# Mutating a minibinder against hydroxymyristoyl-ACP dehydratase

The target is hydroxymyristoyl-ACP dehydratase from Fastidiosibacteraceae.

Target sequence: MINDHTRLPQIIHQSITQNEDEAQLELDIYFHRDLIFFKGHFENTPILPGIAQTDFVIAFAARFLEVDKKTIANIPQLKFSRVILPESTLKLCISKKPNLLTFRYIDKNNATYSNGKIKL

Starting minibinder sequence: EEPVLIEMSMNYNKKKNEYIFNIDIGGKKIKVTIDLKGKPPKIKVKVGDKEVEPSKLEPLYPFLLFLR

Computed backbone of the complex, before any changes:
């Protein structure tokens, strides 16, 4: 359990809502300074890489929404609007439909940091 | 309603064992091809129609450091 805090953000709160064809996951997450994606890279700009943000979405979707990450070969759209810094807390909203995973990282004021679409 | 800093897409071509990333920064279009057929992987970067050295994209590397 403790060994995972360097590879994934800390989940503070989670909720899942399911309808017939759609599952929605909401996570309040904390980006610990100890995340390996901050360490050793860009010492003057410790920001969370966009690919790491996407990897977290896929990992949480596999863990909580029964997504098979081995089948993902196409990511039609990733939009990065604000940088994510160490020690930030954001809400990650993930929606799963049969052939589409969508996500959005937002703060408490509903400002969007990143969002995207991943083909399933 | 924040402006988008970076927009990207990714496609993996199983036949060529190759990732293609299309990146748009303020209208500037960048294509990164990562060829995994050999060791080390070969990286090709185009800005518009011009191939450039991968090191010229160093400020963007935080968004591209997934494939290690």
């Amino acid at each position: 359990m403790i060994n995972d805090h360097t590879r994934l953000p800390q989940i503070i709160h989670q909720s899942i809502t399911q309808n017939e064809d759609e599952a929605q996951l909401e996570l309040d997450i904390y980006f610990h300074r100890d995340l390996i994606f901050f360490k050793g890279h860009f010492e003057n700009t410790p920001i969370l890489p966009g690919i790491a943000q996407t990897d977290f979405v896929i990992a949480f979707a596999a863990r909580f929404l029964e997504v098979d990450k081995k089948t993902i070969a196409n990511i039609p759209q990733l939009k990065f609007s604000r940088v994510i810094l160490p020690e930030s807390t954001l809400k990650l909203c993930i929606s799963k439909k049969p052939n589409l995973l969508t996500f959005r990282y937002i703060d408490k004021n509903n400002a969007t940091y990143s969002n995207g679409k991943i083909k399933l | 309603e924040e402006p988008v800093l970076i927009e990207m897409s990714m496609n993996y071509n199983k036949k060529k064992n190759e990732y293609i990333f299309n990146i748009d920064i303020g209208g500037k279009k960048i294509k990164v091809t990562i060829d995994l057929k050999g060791k080390p992987p070969k990286i090709k970067v185009k800005v518009g129609d011009k191939e450039v050295e991968p090191s010229k994209l160093e400020p963007l590397y935080p968004f591209l450091l997934f494939l290690r």

All structures and outcomes described here are computed predictions, not laboratory measurements.

## Round 1

The starting binder receives Glu2→Trp, Ser9→Ile and Phe63→Ile. Loop residue Glu2 forms a salt bridge with target Arg82, first-strand Ser9 rests on target Pro76, and helical Phe63 meets target Gly50 and Phe80.

With these mutations in place, predicted binding falls, and the starting design remains the current lead. The variant cannot be placed reliably. Losing the charge pair or the aromatic packing may contribute, but neither is tested alone.

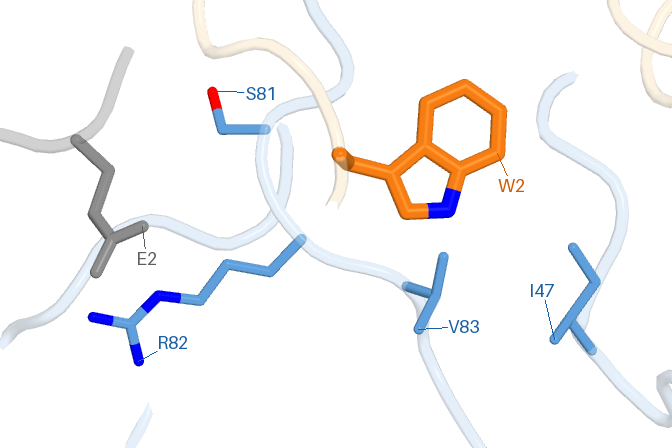
Glu2→Trp overlaid on the earlier pose, with the old side chain gray, the new one orange, and target Ile47, Ser81, Arg82 and Val83 blue. These views use one predicted model apiece and draw its polar contacts as dashes; a bond that most other predictions lack is treated as absent in the text.

## Round 2

The mutations are Glu7→Asp, Ser9→Pro and Leu64→Phe. Binder Glu7 and Ser9 lie against target Lys79 and Pro76, respectively, while helical Leu64 grazes target Ile51.

Introducing them sharply decreases predicted affinity, and they are discarded. No dependable pose emerges. Proline lacks a backbone NH and suits strands poorly, so it may distort the binder strand that pairs with the target.

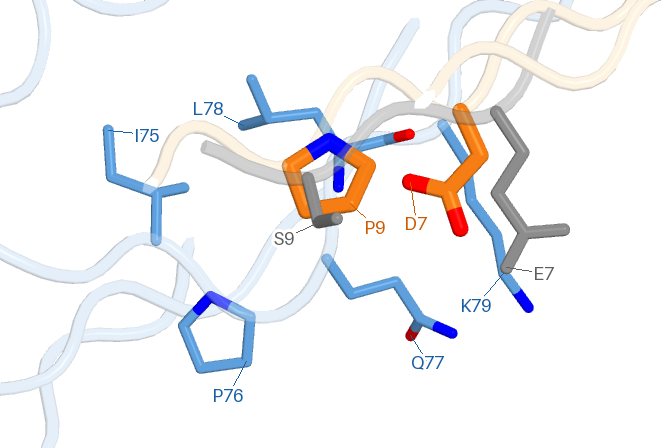
Glu7→Asp and Ser9→Pro overlaid on the earlier pose, beside target Ile75 through Lys79.

## Round 3

Val4→Glu changes a binder loop residue that leans on target Lys79.

The predicted result is a loss of binding, so valine stays. The bound arrangement is uncertain. Although glutamate could in principle pair with lysine, nonpolar contact with the lysine's hydrocarbon stem may be worth more here.

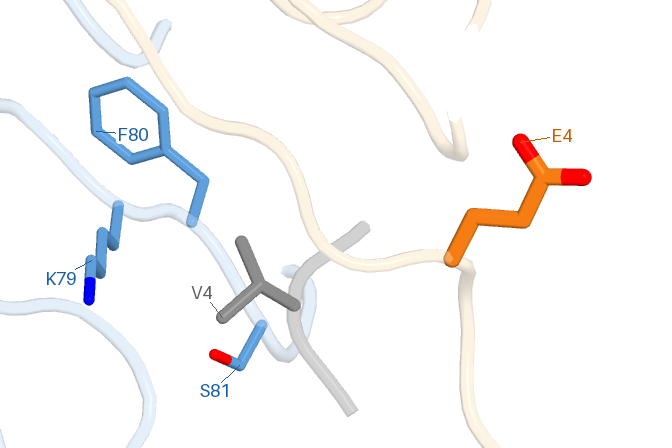
Val4→Glu overlaid on the earlier pose, near target Lys79, Phe80 and Ser81.

## Round 4

This round combines Glu2→Asp, Ile6→Glu and Ser55→Lys. Binder Glu2 pairs with target Arg82, Ile6 both packs and bonds backbone to backbone with target Phe80, and loop residue Ser55 has no persistent target contact.

Incorporating the set is expected to reduce affinity greatly, and it is dropped. No trustworthy pose is available, but one plausible cost is burying a negative charge against target Phe80.

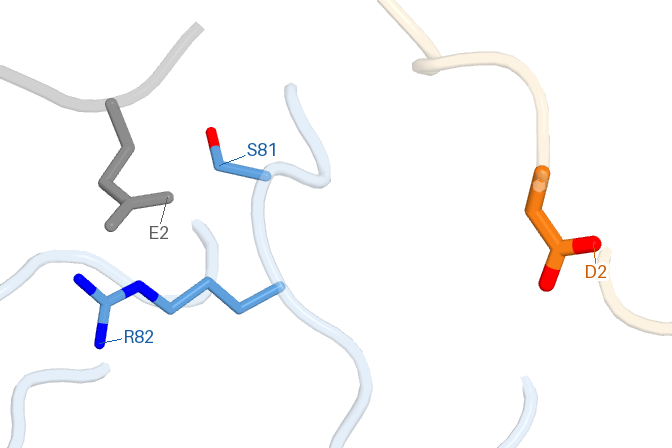
Glu2→Asp overlaid on the earlier pose, near target Ser81 and Arg82.

## Round 5

Pro3→Asn alters a binder loop residue that only brushes target Ser81.

Relative to the current lead, the mutation keeps predicted affinity near baseline and is not adopted. Asn3 makes the same faint contact, suggesting that the proline ring contributes little.

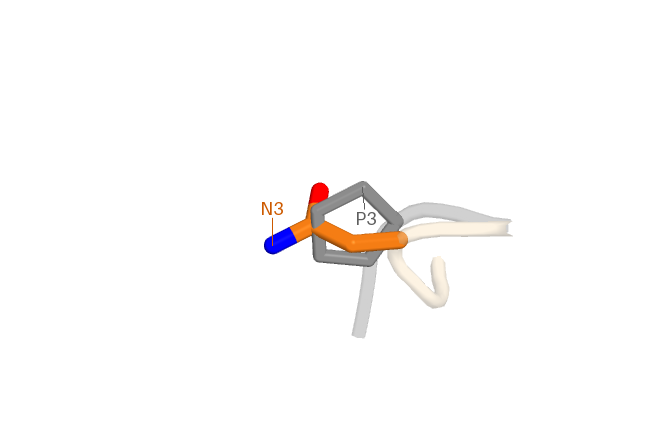
Pro3→Asn, with no target residue close enough to draw.

## Round 6

Glu58→Lys reverses a charge in the binder's helix, where the glutamate lightly touches target Phe42.

The modelled variant looks neither better nor worse than the current lead, which is retained. Lys58 has no lasting target contact, and the original one was probably too marginal to matter.

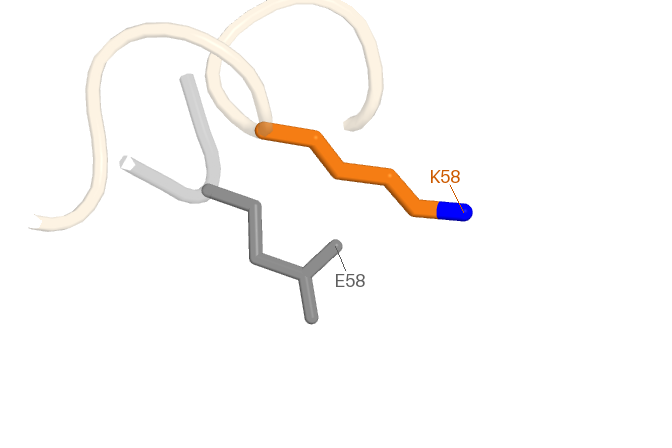
Glu58→Lys, with no target residue within drawing distance.

## Round 7

Ile20→Val shortens a side chain in the binder's second strand that has no regular contact with the target.

With valine in place, predicted binding stays about level, and the mutation is set aside. Val20 also stays off the target, which may explain the tolerance. Binder Val4 loses its contact with target Lys79 at no evident cost, so that contact alone may not explain round 3.

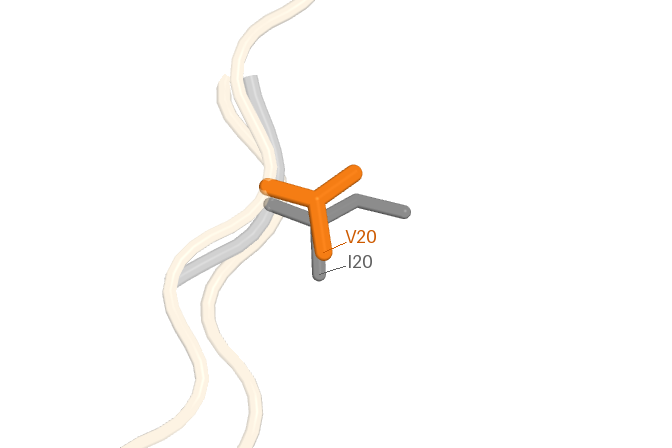
Ile20→Val, with no target residue near enough to show.

## Round 8

Pro3→Asn is joined by Ile6→Gln and Ile25→Gln. Binder Pro3 skims target Ser81, Ile6 engages target Phe80 through packing and backbone bonding, and second-strand Ile25 has no stable target partner.

Introducing the three greatly increases predicted affinity, and this variant becomes the current lead. Asn3 gains a backbone hydrogen bond with target Ser81, Gln6 preserves both interactions with target Phe80, and Gln25 remains unengaged. Elsewhere, binder Leu5 reaches target Arg82, binder Phe21 meets target Ile51, and binder Tyr61 hydrogen-bonds to the backbone of target Ile36.

Because Asn3 alone was neutral, the gain probably requires one or both glutamines, possibly together with it. Uncharged glutamine may also sit against target Phe80 more easily than the glutamate of round 4.

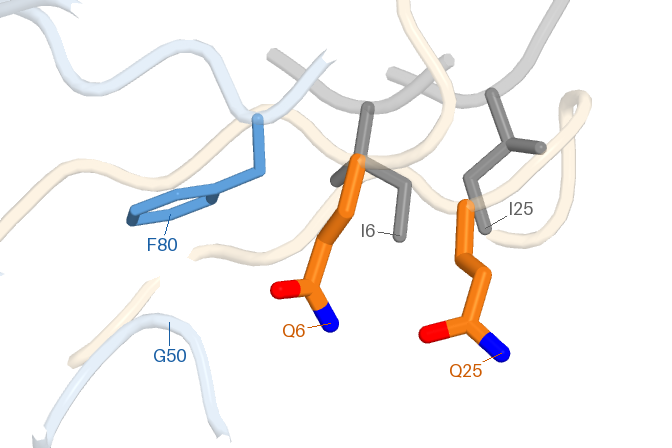
Ile6→Gln and Ile25→Gln, shown with target Gly50 and Phe80.

## Round 9

Met10→Leu changes a first-strand binder residue that nestles against target Ala73 and Ile75 and pairs with the latter's backbone.

The prediction is a large loss of binding, so methionine stays. Leu10 retains target Ile75 but loses Ala73. Despite some new contacts elsewhere, hydrogen bonds disappear from binder Asn11 to target Asn74 and from binder Tyr61 to target Ile36 and Lys39. Branched leucine may fit this site less well than longer, flexible methionine.

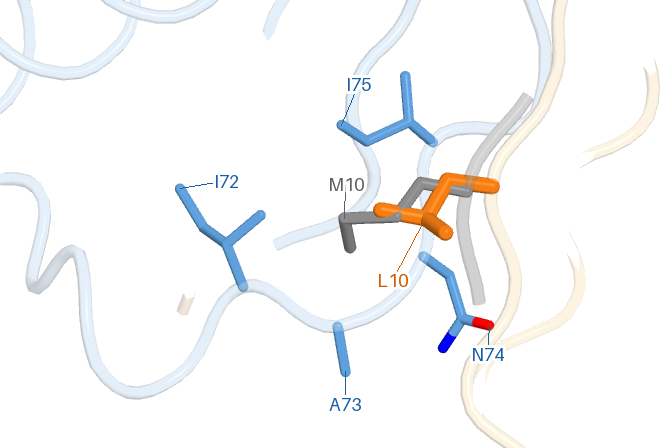
Met10→Leu beside target Ile72, Ala73, Asn74 and Ile75.

## Round 10

The mutations are Met10→Arg, Asn11→Tyr and Leu65→Asp. Binder Met10 contacts target Ala73 and Ile75, Asn11 hydrogen-bonds to target Asn74, and helical Leu65 covers target Ile36 and Phe37.

Incorporating them is predicted to reduce affinity severely, and none is kept. The variant has no well-defined placement. Putting charges at two hydrophobic contacts is a likely cause, though replacing Asn11 could also contribute.

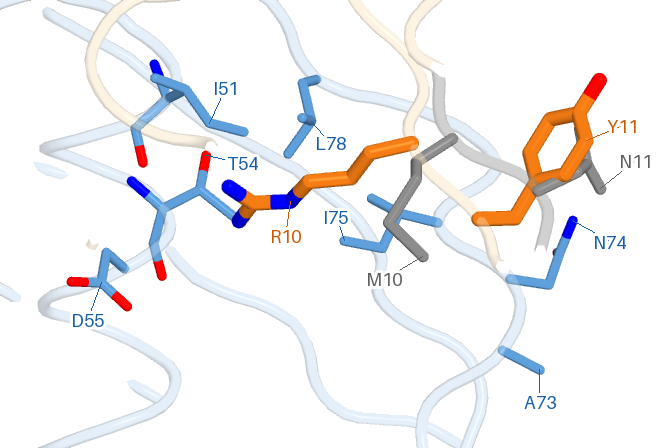
Met10→Arg and Asn11→Tyr overlaid on the earlier pose, with target residues including Ala73, Asn74 and Ile75.

## Round 11

This round tests Leu5→Phe, Phe21→Tyr and Leu65→Gln. Binder Leu5 pairs with the backbone of target Phe80 and touches target Ser81 and Arg82. Binder Phe21 meets target Ile51, and Leu65 covers target Ile36 and Phe37.

Against the current lead, the set lowers computed affinity substantially and is discarded. Phe5 adds packing with target Phe80 and Val83, and Tyr21 keeps its partner, but Gln65 only grazes target Phe37. The binder shifts, and its Phe66 loses target Ile51, Thr54 and Asp55. Weaker helix packing plausibly outweighs the added strand contacts.

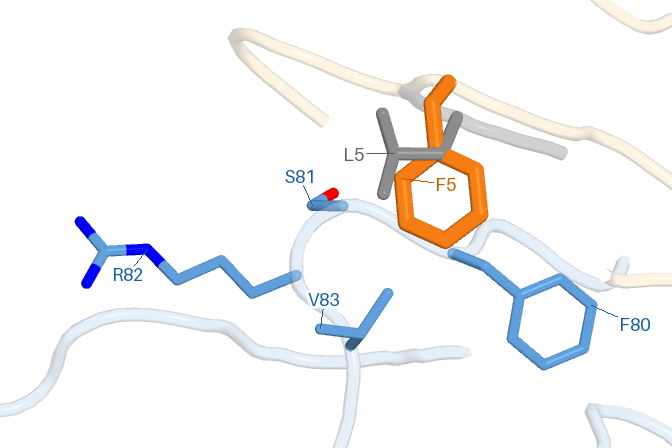
Leu5→Phe beside target Phe80, Ser81, Arg82 and Val83.

## Round 12

Gln6→Met, Ser9→Pro and Glu58→Lys replace binder residues that rest on target Phe80, Pro76 and Phe42, respectively.

The modelled variant looks like a much weaker binder than the current lead and is dropped. Its contacts cannot be assigned reliably. Pro9, shared with round 2, again suggests strand disruption, although it is never tested alone.

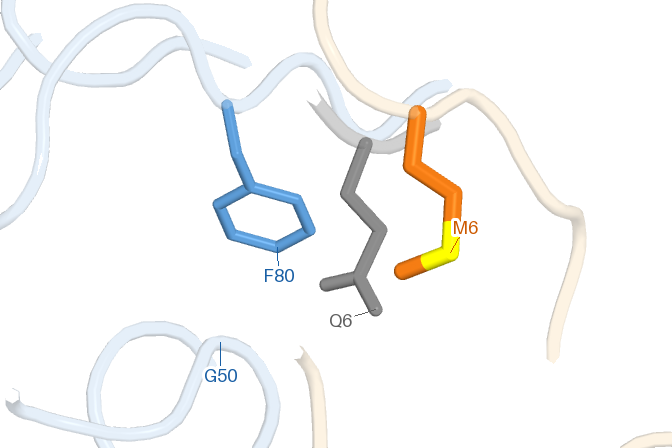
Gln6→Met near target Gly50 and Phe80.

## Round 13

Pro62→Leu changes a residue in the binder's helix that touches target Phe37, His41 and Pro49.

With leucine in place, predicted binding rises, and the variant becomes the current lead. Leu62 lies against target Ile36 and Phe37. Binder Pro59, Leu60 and Phe63 gain contacts with target Pro49, Ile51 and Thr54, respectively. Binder Phe21 leaves target Ile51, and binder Tyr61 loses its bonds to target Ile36 and Lys39. Leucine is hydrophobic and suits helices, so it may seat the helix well enough to offset these losses.

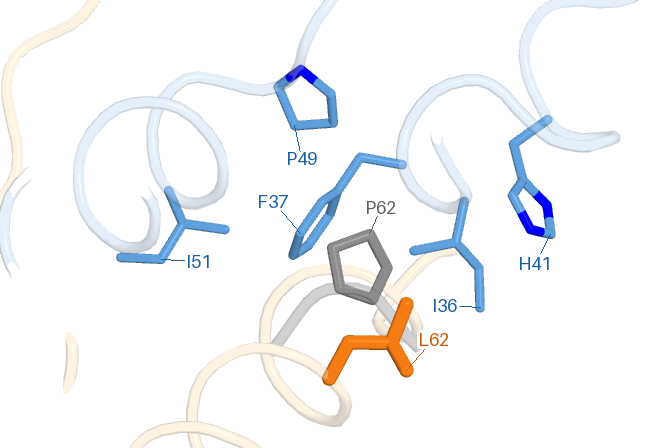
Pro62→Leu among target Ile36, Phe37, His41, Pro49 and Ile51.

## Round 14

Ser9→Met, Met10→Phe and Tyr12→Met all lie in the binder's first strand. Ser9 touches target Pro76, Met10 engages target Ala73 and Ile75, and Tyr12 packs and pairs backbones with target Ala73.

Introducing them strongly decreases predicted affinity, so the current lead stands. No credible pose is obtained. A rigid ring may fit poorly at position 10, as leucine appears to, but the mutations' effects cannot be separated.

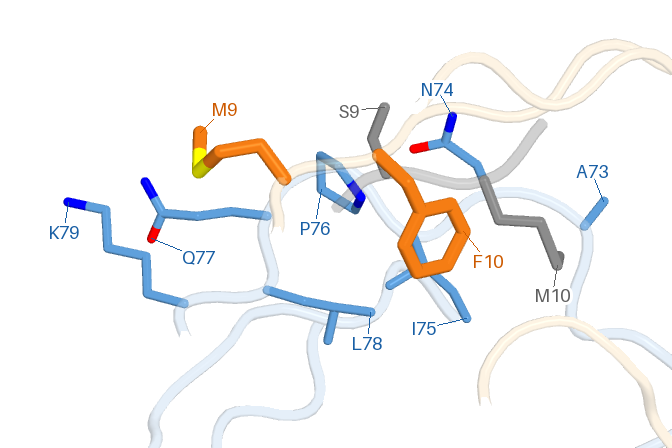
Met10→Phe and Ser9→Met overlaid on the earlier pose, along target Ala73 through Lys79.

## Round 15

Leu60→Val shortens a side chain in the binder's helix that sits against target Ile51.

The computed result is a large loss of binding, and leucine is retained. Val60 has no sustained target contact, and the binder moves. Its Met8, Pro59 and Leu62 lose target Ile51, Pro49 and Ile36, respectively. Valine's shorter reach and lower helix propensity probably unsettle the surrounding packing.

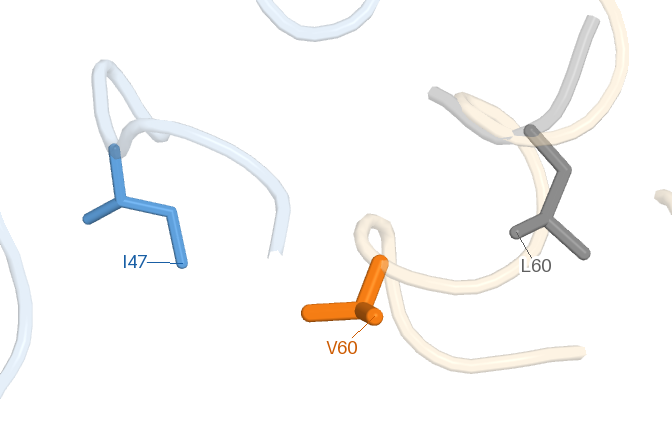
Leu60→Val near target Ile47, with the earlier binder overlaid on the new pose.

## Round 16

Tyr12→Trp enlarges the binder residue that rests on target Ala73 and bonds to its backbone.

Incorporating tryptophan is expected to reduce affinity greatly, so tyrosine stays. Trp12 preserves both interactions, leaving the loss unexplained by the contacts.

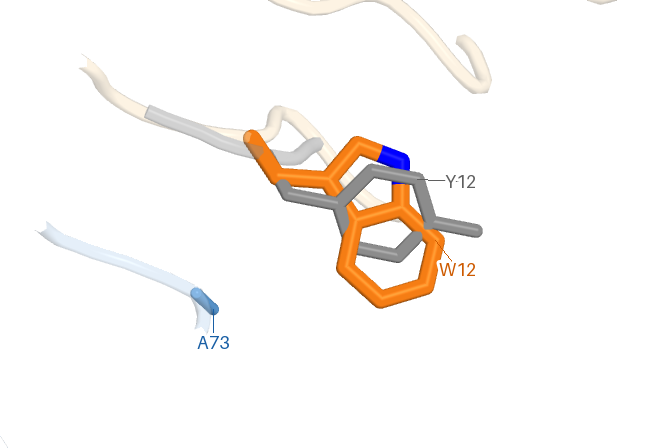
Tyr12→Trp beside target Ala73.

## What the predictions favor

The best design comes from round 13 and carries Pro3→Asn, Ile6→Gln, Ile25→Gln and Pro62→Leu. It is predicted to bind far better than the starting design, with a confidently modelled interface.

Final sequence: EENVLQEMSMNYNKKKNEYIFNIDQGGKKIKVTIDLKGKPPKIKVKVGDKEVEPSKLEPLYLFLLFLR

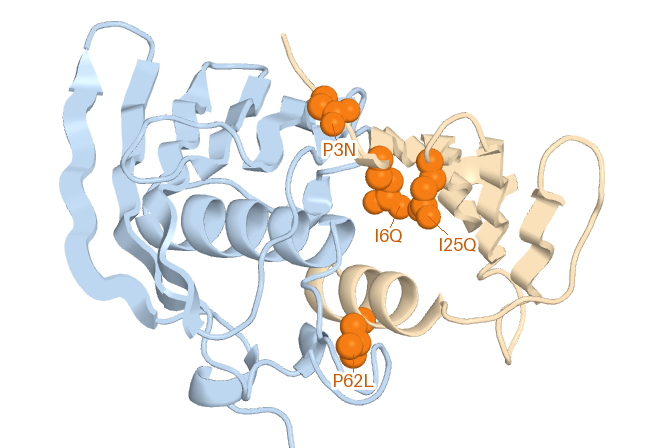
The final complex, with the target pale blue, the binder pale orange and side chains that differ from the start as orange spheres.

The predictions favor a binder strand whose Leu5, Gln6, Met8, Met10 and Tyr12 pair with the target backbone at Phe80, Leu78, Ile75 and Ala73. Single mutations support flexible methionine over leucine at binder position 10, tyrosine over tryptophan at 12, and nonpolar valine over glutamate at 4. Neutral amides at 3, 6 and 25 are supported only as a group.

They also favor a hydrophobic helix face, with binder Leu62 on target Ile36 and Phe37 and binder Leu60 reaching target Ile51. Binder Phe63, Phe66 and Leu67 extend that surface, although none is tested alone.

The models disfavor valine at binder position 60 and proline at 62. Less directly, combined mutations argue against proline at 9, charges at 6 or 10, and polar replacements for Leu65.